Interviewer: A tryptophan sits on a helix at this site, with leucines nearby and charged residues around them. The target is a Fis family transcriptional regulator from Oxalobacteraceae, possibly just one domain of it.

The target sequence is: MKKPRNKKYRPRPVGAAGGLSVVAKCFARGEDAAPLNDGQLQDLGLAYWLNLEQLRSGAATEEAWSVVVTALNIGMALAESGVGVDHEQTFTGALAGAFRAKTRSARTKNFRLDGDAMRDIQAALAVHDQQMEIASRAQIVEAMNLVRQRVDEGHVYKDAA

The starting design, a 63-residue minibinder, is: METLSEKVIEELESGKFTKNFARNVFLALQDEDAYSKILEKLRKLAKKNKFSVILYLLKKLKL

Co-folded model of the target and the binder:
Amino acid sequence: MKKPRNKKYRPRPVGAAGGLSVVAKCFARGEDAAPLNDGQLQDLGLAYWLNLEQLRSGAATEEAWSVVVTALNIGMALAESGVGVDHEQTFTGALAGAFRAKTRSARTKNFRLDGDAMRDIQAALAVHDQQMEIASRAQIVEAMNLVRQRVDEGHVYKDAA
Amino acid sequence: METLSEKVIEELESGKFTKNFARNVFLALQDEDAYSKILEKLRKLAKKNKFSVILYLLKKLKL
């Protein structure tokens, strides 16, 4: 069986099982070759920007964290596939910040972000808004499927092993 | 001032949303005076509005 060949530098998603269903509902319909319509873009934006607000000033729940991480994972996969390719490090930096919150959550009992993570994630979500305006629905579904596959295979962001 | 929160409220009332609407809601919610006004408008829209995401997110914002 042949090994995948693109191993030199490959950003990994952060594991976040609950967010994909929320994000997927926002674009369940539509033509594969077309970008999302304005209503879909609005639903998607509200899903992750208001969950980011929950992390900033609300209860900072794991559910809110999972939705935001899912958007970042998809954004990274889209950048990897050529949609916003110049911004790949924006997403990996934001995902590292999200992972710090997950790491602390065992002790703190919440998913509150540190200030650097909040800034990095805001910047990444702004890039992701732009990605979603130009990507086709098929590209977004493919990115989401790639994220799901990597998570299922255990190819996720981890502390040093 | 004249102001991101006023723009957000106008878009909520008209139902015509710019591309940056959701990010603008996030930014406007950082102002405590705007926070209550925006949440009140979202509550009213949840009773009339077809946007299912608004109803989901009102739960997230303790509404």

What kind of evidence do we have?

Designer: Every structure is computed, and every effect on binding is a model's judgement of a predicted interface, with nothing measured.

Interviewer: The first candidate makes the substitutions V25N and L57Q in the binder. How does it fare?

Designer: It is a large predicted loss, with no reliable placement on the target. Binder Leu57 originally rests against the target's Ala47 and Leu50, while Val25 grazes Leu50. Polar amides probably suit this greasy patch poorly, though the two effects cannot be separated. The starting design remains the current lead.

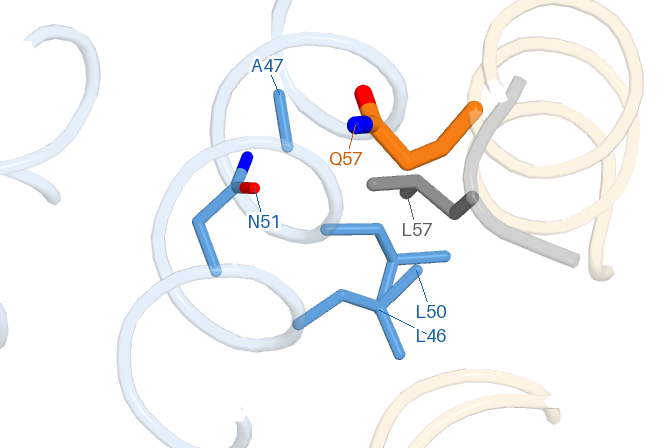
Close-up of L57Q near target Leu46, Ala47, Leu50 and Asn51, with the old side chain gray, the new one orange and target residues blue. Throughout, dashed lines are the polar contacts of just the one model drawn; the discussion ignores those that don't recur across predictions.

Interviewer: What about A22P, in the binder's second helix?

Designer: The modelled interface improves, and this becomes the current lead. Proline keeps alanine's contacts with the target's Gly45, Leu46 and Trp49 and adds Gln42. Binder Val25 and Ile54 also settle against target Leu46. The compact ring plausibly fills the shallow space over the glycine, and proline is often comfortable near the start of a helix.

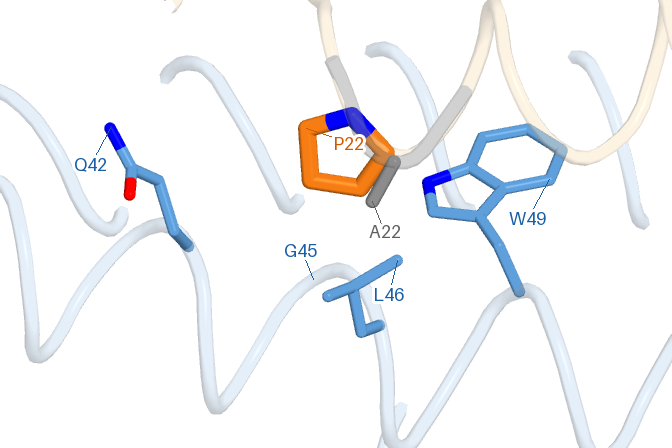
A22P beside target Gln42, Gly45, Leu46 and Trp49.

Interviewer: And P22F at that same position?

Designer: That is expected to reduce affinity sharply. Where proline nestles against the target's Gly45 and its neighbours, phenylalanine leaves the model unable to settle on a bound arrangement. I infer that the space is too tight for so large a ring.

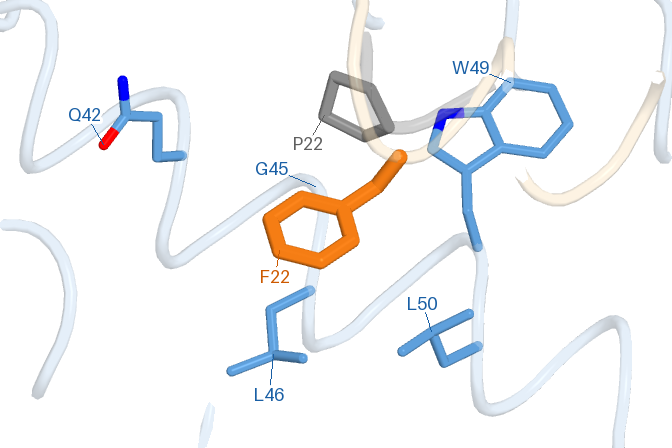
P22F with target Gln42, Gly45, Leu46, Trp49 and Leu50.

Interviewer: How does F26H do, also in the second helix?

Designer: The modelled interface deteriorates badly. Binder Phe26 lies among the target's Trp49, Leu52, Glu53, Arg56 and Gln122. Histidine hydrogen bonds to Glu53, Gln122 and the Trp49 backbone, but it loses Arg56 and the binder shifts. Those bonds apparently cannot replace a fully nonpolar ring.

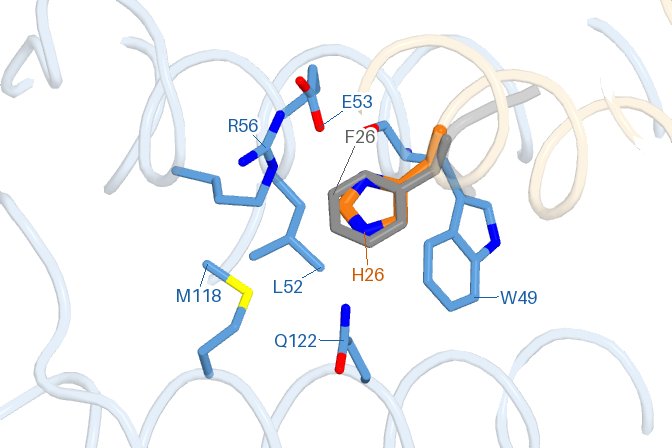
F26H among target Trp49, Leu52, Glu53, Arg56 and Gln122.

Interviewer: Suppose K19T and F21V are made together.

Designer: The pair brings a large predicted loss. Binder Lys19, in a loop, forms a salt bridge with target Glu133, which threonine only brushes. Phe21 leans on target Leu46, whereas valine merely skims Gln42. Binder Leu42 picks up contact with Leu46, evidently without compensating. Either shortened side chain could be responsible.

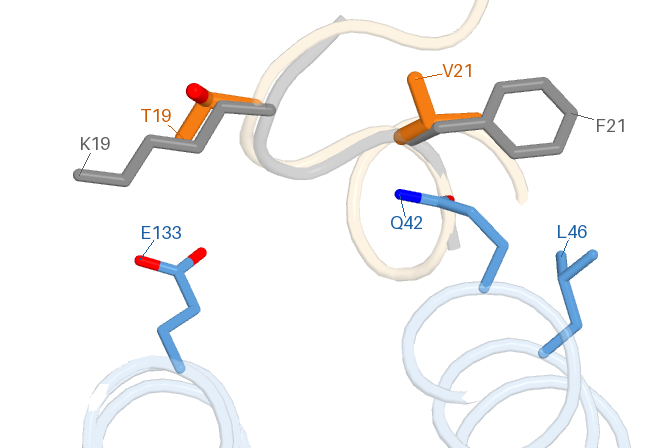
K19T and F21V with target Gln42, Leu46 and Glu133.

Interviewer: What comes of P22L with R23K?

Designer: Affinity is expected to fall steeply, and no trustworthy complex emerges. In the current lead, both Pro22 and Arg23 touch the target's Trp49. I suspect leucine crowds the space over target Gly45, as phenylalanine seems to, but lysine may contribute.

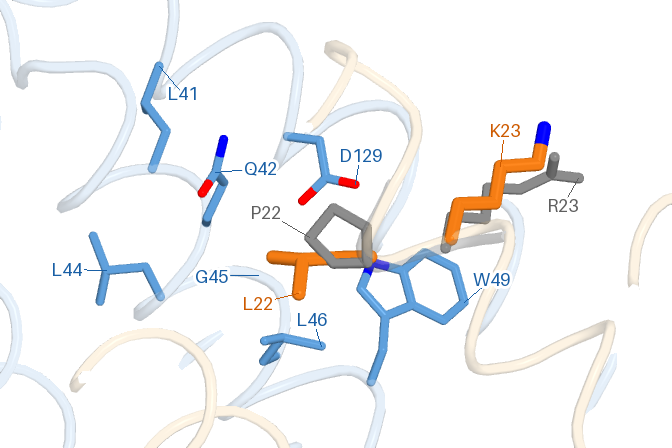
P22L and R23K, superimposed on the earlier design's pose, near target Gln42, Gly45, Leu46 and Trp49.

Interviewer: And R23A alone?

Designer: That is a predicted loss, though a less severe one. Alanine still touches the target's Trp49, and binder Lys19 lies against target Glu133. A methyl group may cover less of the tryptophan than arginine's long chain does.

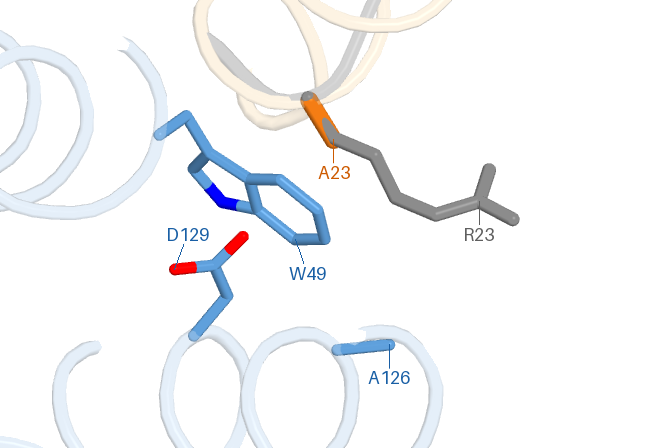
R23A near target Trp49, Ala126 and Asp129.

Interviewer: In the binder's fourth helix, what does I54H do?

Designer: The modelled interface gets worse. Isoleucine sits against the target's Leu46, while histidine finds no lasting partner. Other contacts go too: binder Val25 leaves Leu46, Val53 leaves target Cys26, and Leu57 leaves target Ala47. This suggests that Ile54 supports a whole nonpolar cluster.

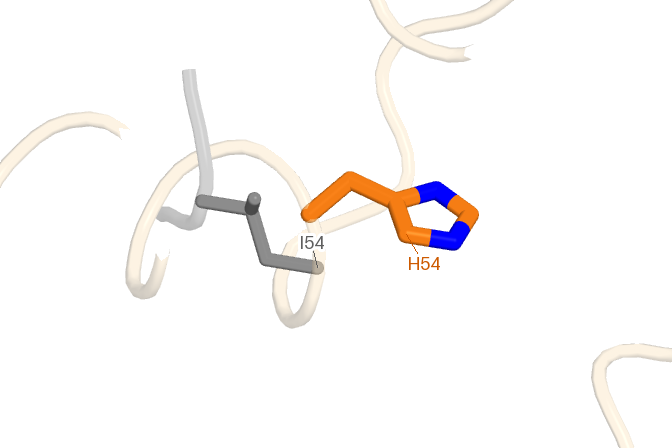
Close-up of I54H, with the earlier binder superimposed on the new pose.

Interviewer: Y35F removes a hydroxyl in the third helix. What follows?

Designer: It is expected to reduce affinity. Binder Tyr35 only grazes the target's Glu53 and Ser57, and phenylalanine keeps just the touch on Glu53. Farther away, binder Pro22, Val25 and Val53 lose hold of target Gln42, Leu46 and Cys26, respectively. The faint local contacts don't explain that wider loosening.

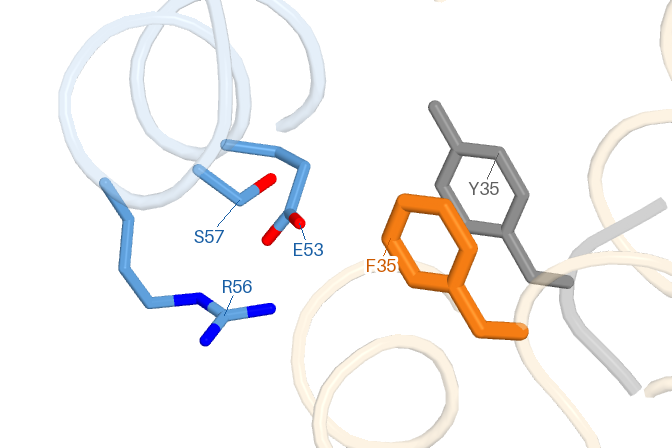
Y35F beside target Glu53, Arg56 and Ser57.

Interviewer: And adding a hydroxyl, with F26Y?

Designer: Here the prediction is a loss. Tyrosine hydrogen bonds to the target's Gln122 and keeps most of phenylalanine's neighbours, but gives up Arg56, while binder Pro22 parts from target Trp49. As with histidine, a polar group on the ring seems to disturb the fit more than it helps.

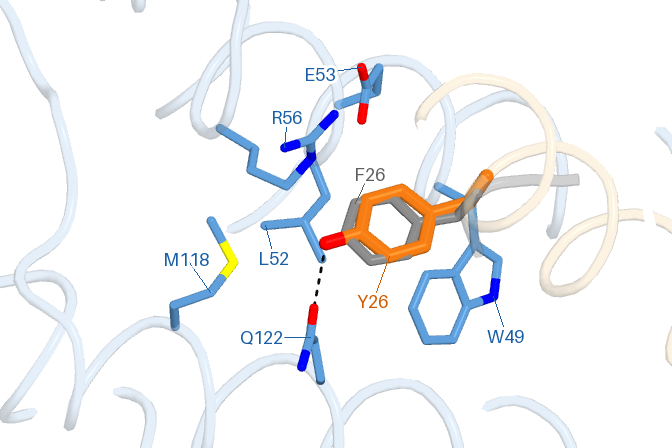
F26Y among target Trp49, Leu52, Glu53, Arg56 and Gln122.

Interviewer: What happens with N49R, in the binder's third helix?

Designer: It gives a predicted gain and joins A22P in the current lead. Asparagine has no steady partner, whereas arginine reaches the target's Asp43 and forms a salt bridge. Elsewhere, binder Tyr56 replaces Lys60 against target Glu63, and the Lys60 backbone hydrogen bonds to target Gln54. The longer reach may help, but with contacts rearranging I can't credit the charge alone.

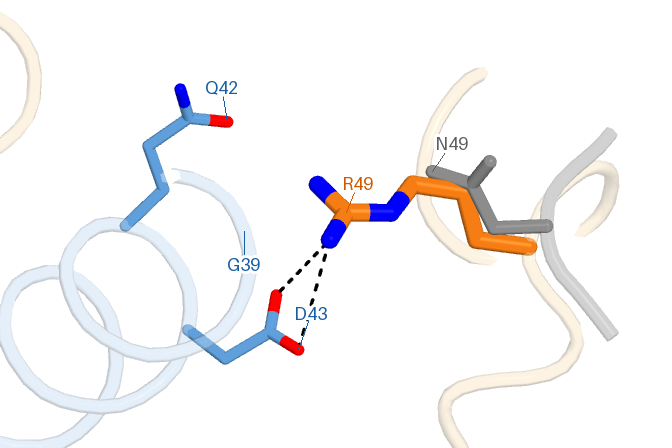
N49R near target Gly39, Gln42 and Asp43.

Interviewer: How about Q30N with K37E?

Designer: Predicted affinity stays about level, so neither is kept. Binder Gln30 rests on the target's Arg56, which the shorter asparagine hardly reaches, though the Phe26 backbone gains a hydrogen bond to it. Binder position 37 has no consistent target contact with either charge. Both positions look peripheral.

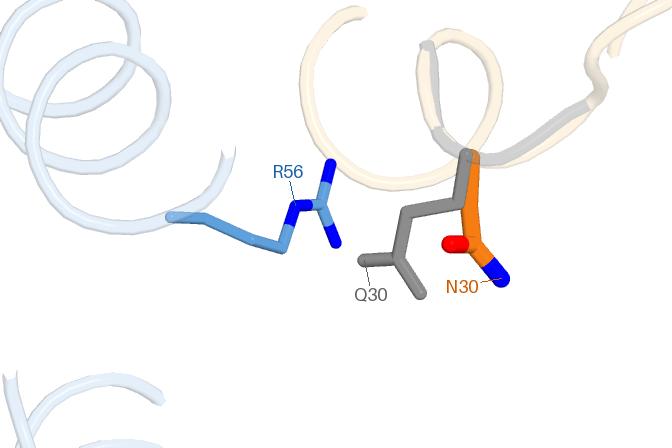
Q30N beside target Arg56.

Interviewer: What does V53I do in the fourth helix?

Designer: The modelled interface is essentially unchanged in quality, and valine stays. Isoleucine turns light touches on the target's Val22 and Lys25 into firmer contact, and binder Leu58 meets target Leu50. However, the hydrogen bond from binder Lys60 to target Gln54 disappears, so the differences may cancel.

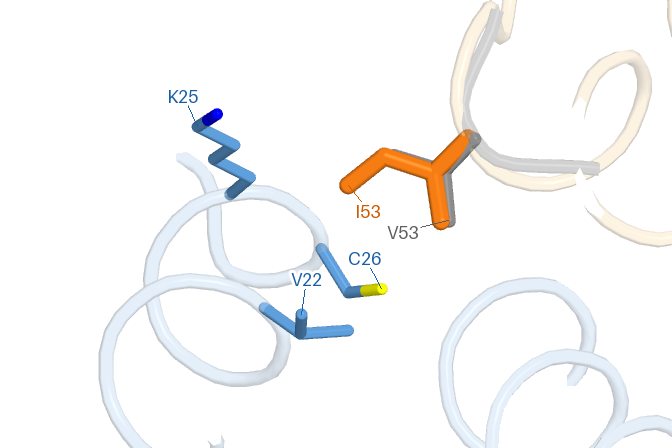
V53I with target Val22, Lys25 and Cys26.

Interviewer: And Y35R combined with V53Y?

Designer: Together they are expected to enhance affinity, and both enter the current lead. Binder Arg35 replaces tyrosine's faint contacts with a salt bridge to the target's Glu53 and a hydrogen bond to Ser57, though it comes close to the like-charged Arg56. Binder Tyr53 reaches further than valine, lying against target Val22 and Ala47 and hydrogen bonding to Asn51. That mixed surface plausibly suits a ring with a polar tip, but this candidate cannot apportion the gain.

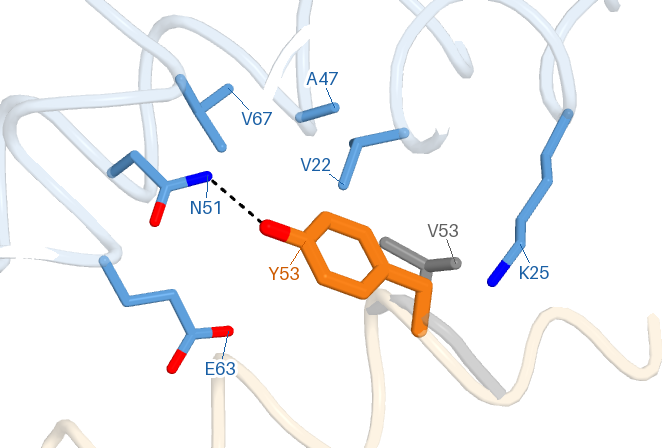
V53Y among target Val22, Lys25, Ala47, Asn51, Glu63 and Val67.

Interviewer: Does L27D, in the second helix, make a difference?

Designer: No appreciable one is predicted, and it isn't adopted. Leucine and aspartate both just skim the target's Gln122. A side chain so marginal to the interface can presumably take a charge at little cost.

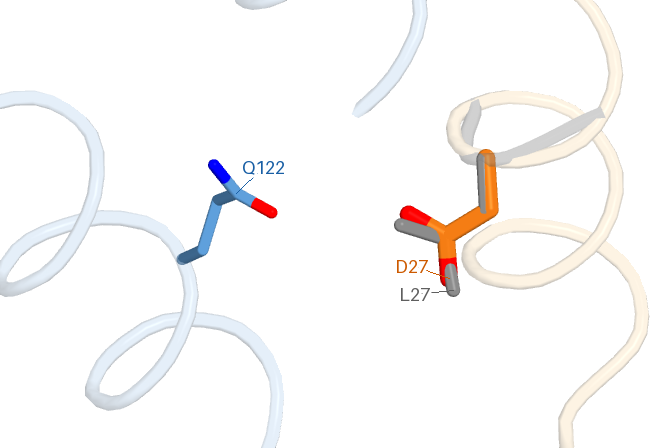
L27D beside target Gln122.

Interviewer: What about Y53G together with K60T?

Designer: The modelled interface deteriorates. Glycine gives up everything binder Tyr53 does at the target's Val22, Ala47 and Asn51, and binder Tyr56 loses target Glu63. Threonine hydrogen bonds to target Gln54, which lysine only brushes. Removing the ring seems the likelier cause, especially as glycine tends to loosen helices, but the substitutions are not separated.

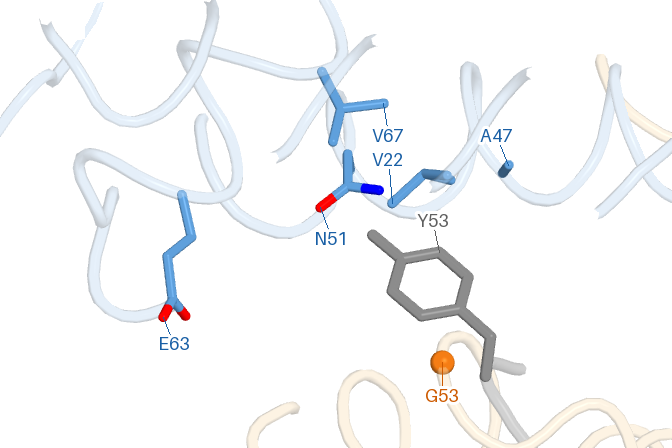
Y53G near target Val22, Ala47, Asn51, Glu63 and Val67.

Interviewer: How do R23I and L27V fare as a pair?

Designer: Expected affinity holds steady, and the current lead stands. Isoleucine takes over arginine's contact with the target's Trp49, while valine drops leucine's slight touch on Gln122. Binder Pro22 also lets go of target Gln42. Considering the alanine result, binder position 23 seems to need some bulk more than a positive charge.

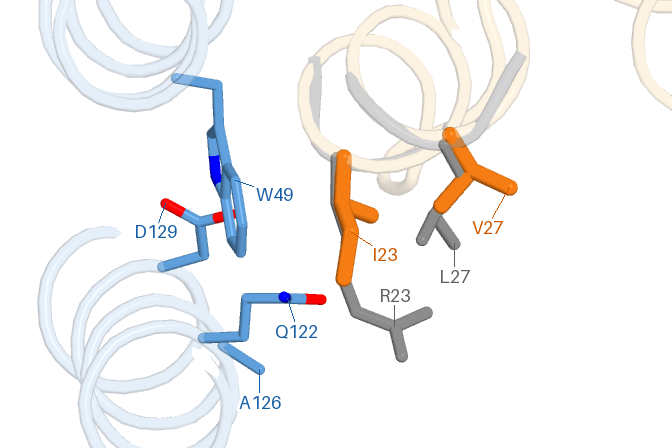
R23I and L27V with target Trp49, Gln122, Ala126 and Asp129.

Interviewer: What is the effect of R35N?

Designer: It is neutral in the predictions, so arginine stays. Asparagine loses the salt bridge to the target's Glu53 and the hydrogen bond to Ser57, but also escapes the nearby positive charge of Arg56. Arginine's contacts therefore look dispensable, which points to binder Tyr53 as the likelier source of their joint gain.

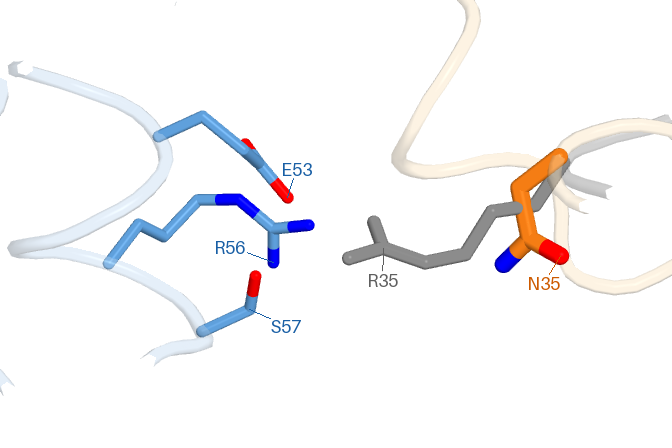
R35N near target Glu53, Arg56 and Ser57.

Interviewer: And R49Q?

Designer: The modelled interface is neither better nor worse, and the substitution is not kept. Binder Arg49 hydrogen bonds to the target's Gln42 and pairs with Asp43, while glutamine only grazes them. Binder Phe21 gains contact with Gln42 as Val25 leaves target Leu46. The salt bridge is apparently optional in this design, and the contacts don't fully explain arginine's earlier advantage over asparagine.

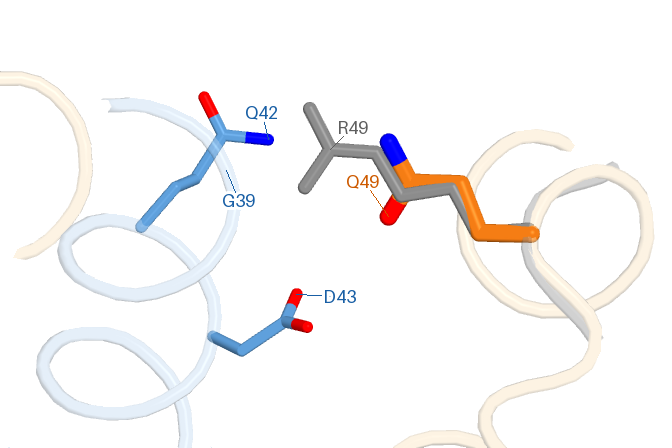
R49Q near target Gly39, Gln42 and Asp43.

Interviewer: Which design comes out best overall?

Designer: The one carrying A22P, Y35R, N49R and V53Y. Its interface is confidently modelled and represents a large predicted gain over the start.

Its sequence is: METLSEKVIEELESGKFTKNFPRNVFLALQDEDARSKILEKLRKLAKKRKFSYILYLLKKLKL

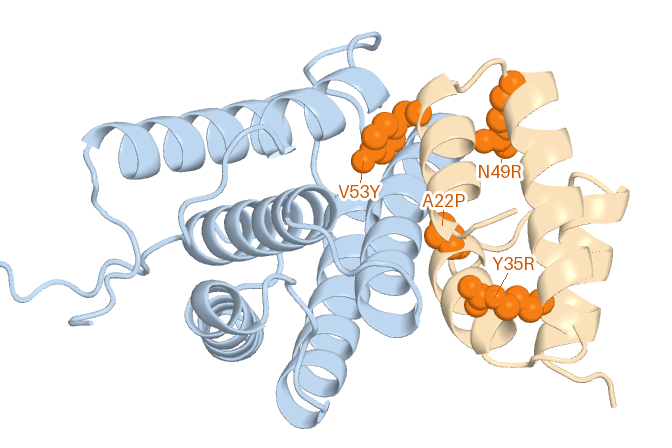
The whole final complex, with the target pale blue, the binder pale orange and the side chains that differ from the start as orange spheres.

Interviewer: So what does this target want from a binder?

Designer: The predictions favor close nonpolar cover of the target helix bearing Gly45, Leu46, Trp49 and Leu50. Binder position 22 needs a compact side chain, with proline the best of those tried. Position 26 prefers phenylalanine beside the tryptophan, and position 23 seems to want more bulk than alanine. Ile54, together with Phe21 and Val25, covers the target's Leu46, and is best left hydrophobic.

Beyond that centre, the predictions appear to favor tyrosine at binder position 53, spanning the target's Val22, Ala47 and Asn51. Arginines at binder positions 35 and 49 make salt bridges, but neutral polar residues do about as well in the finished design, and positions 27, 30 and 37 look tolerant.

The things to avoid are large side chains at binder position 22, polar groups on the ring at 26, and polar replacements in the cluster facing the target's leucines. In these models, a new hydrogen bond does not make up for disturbing that nonpolar fit.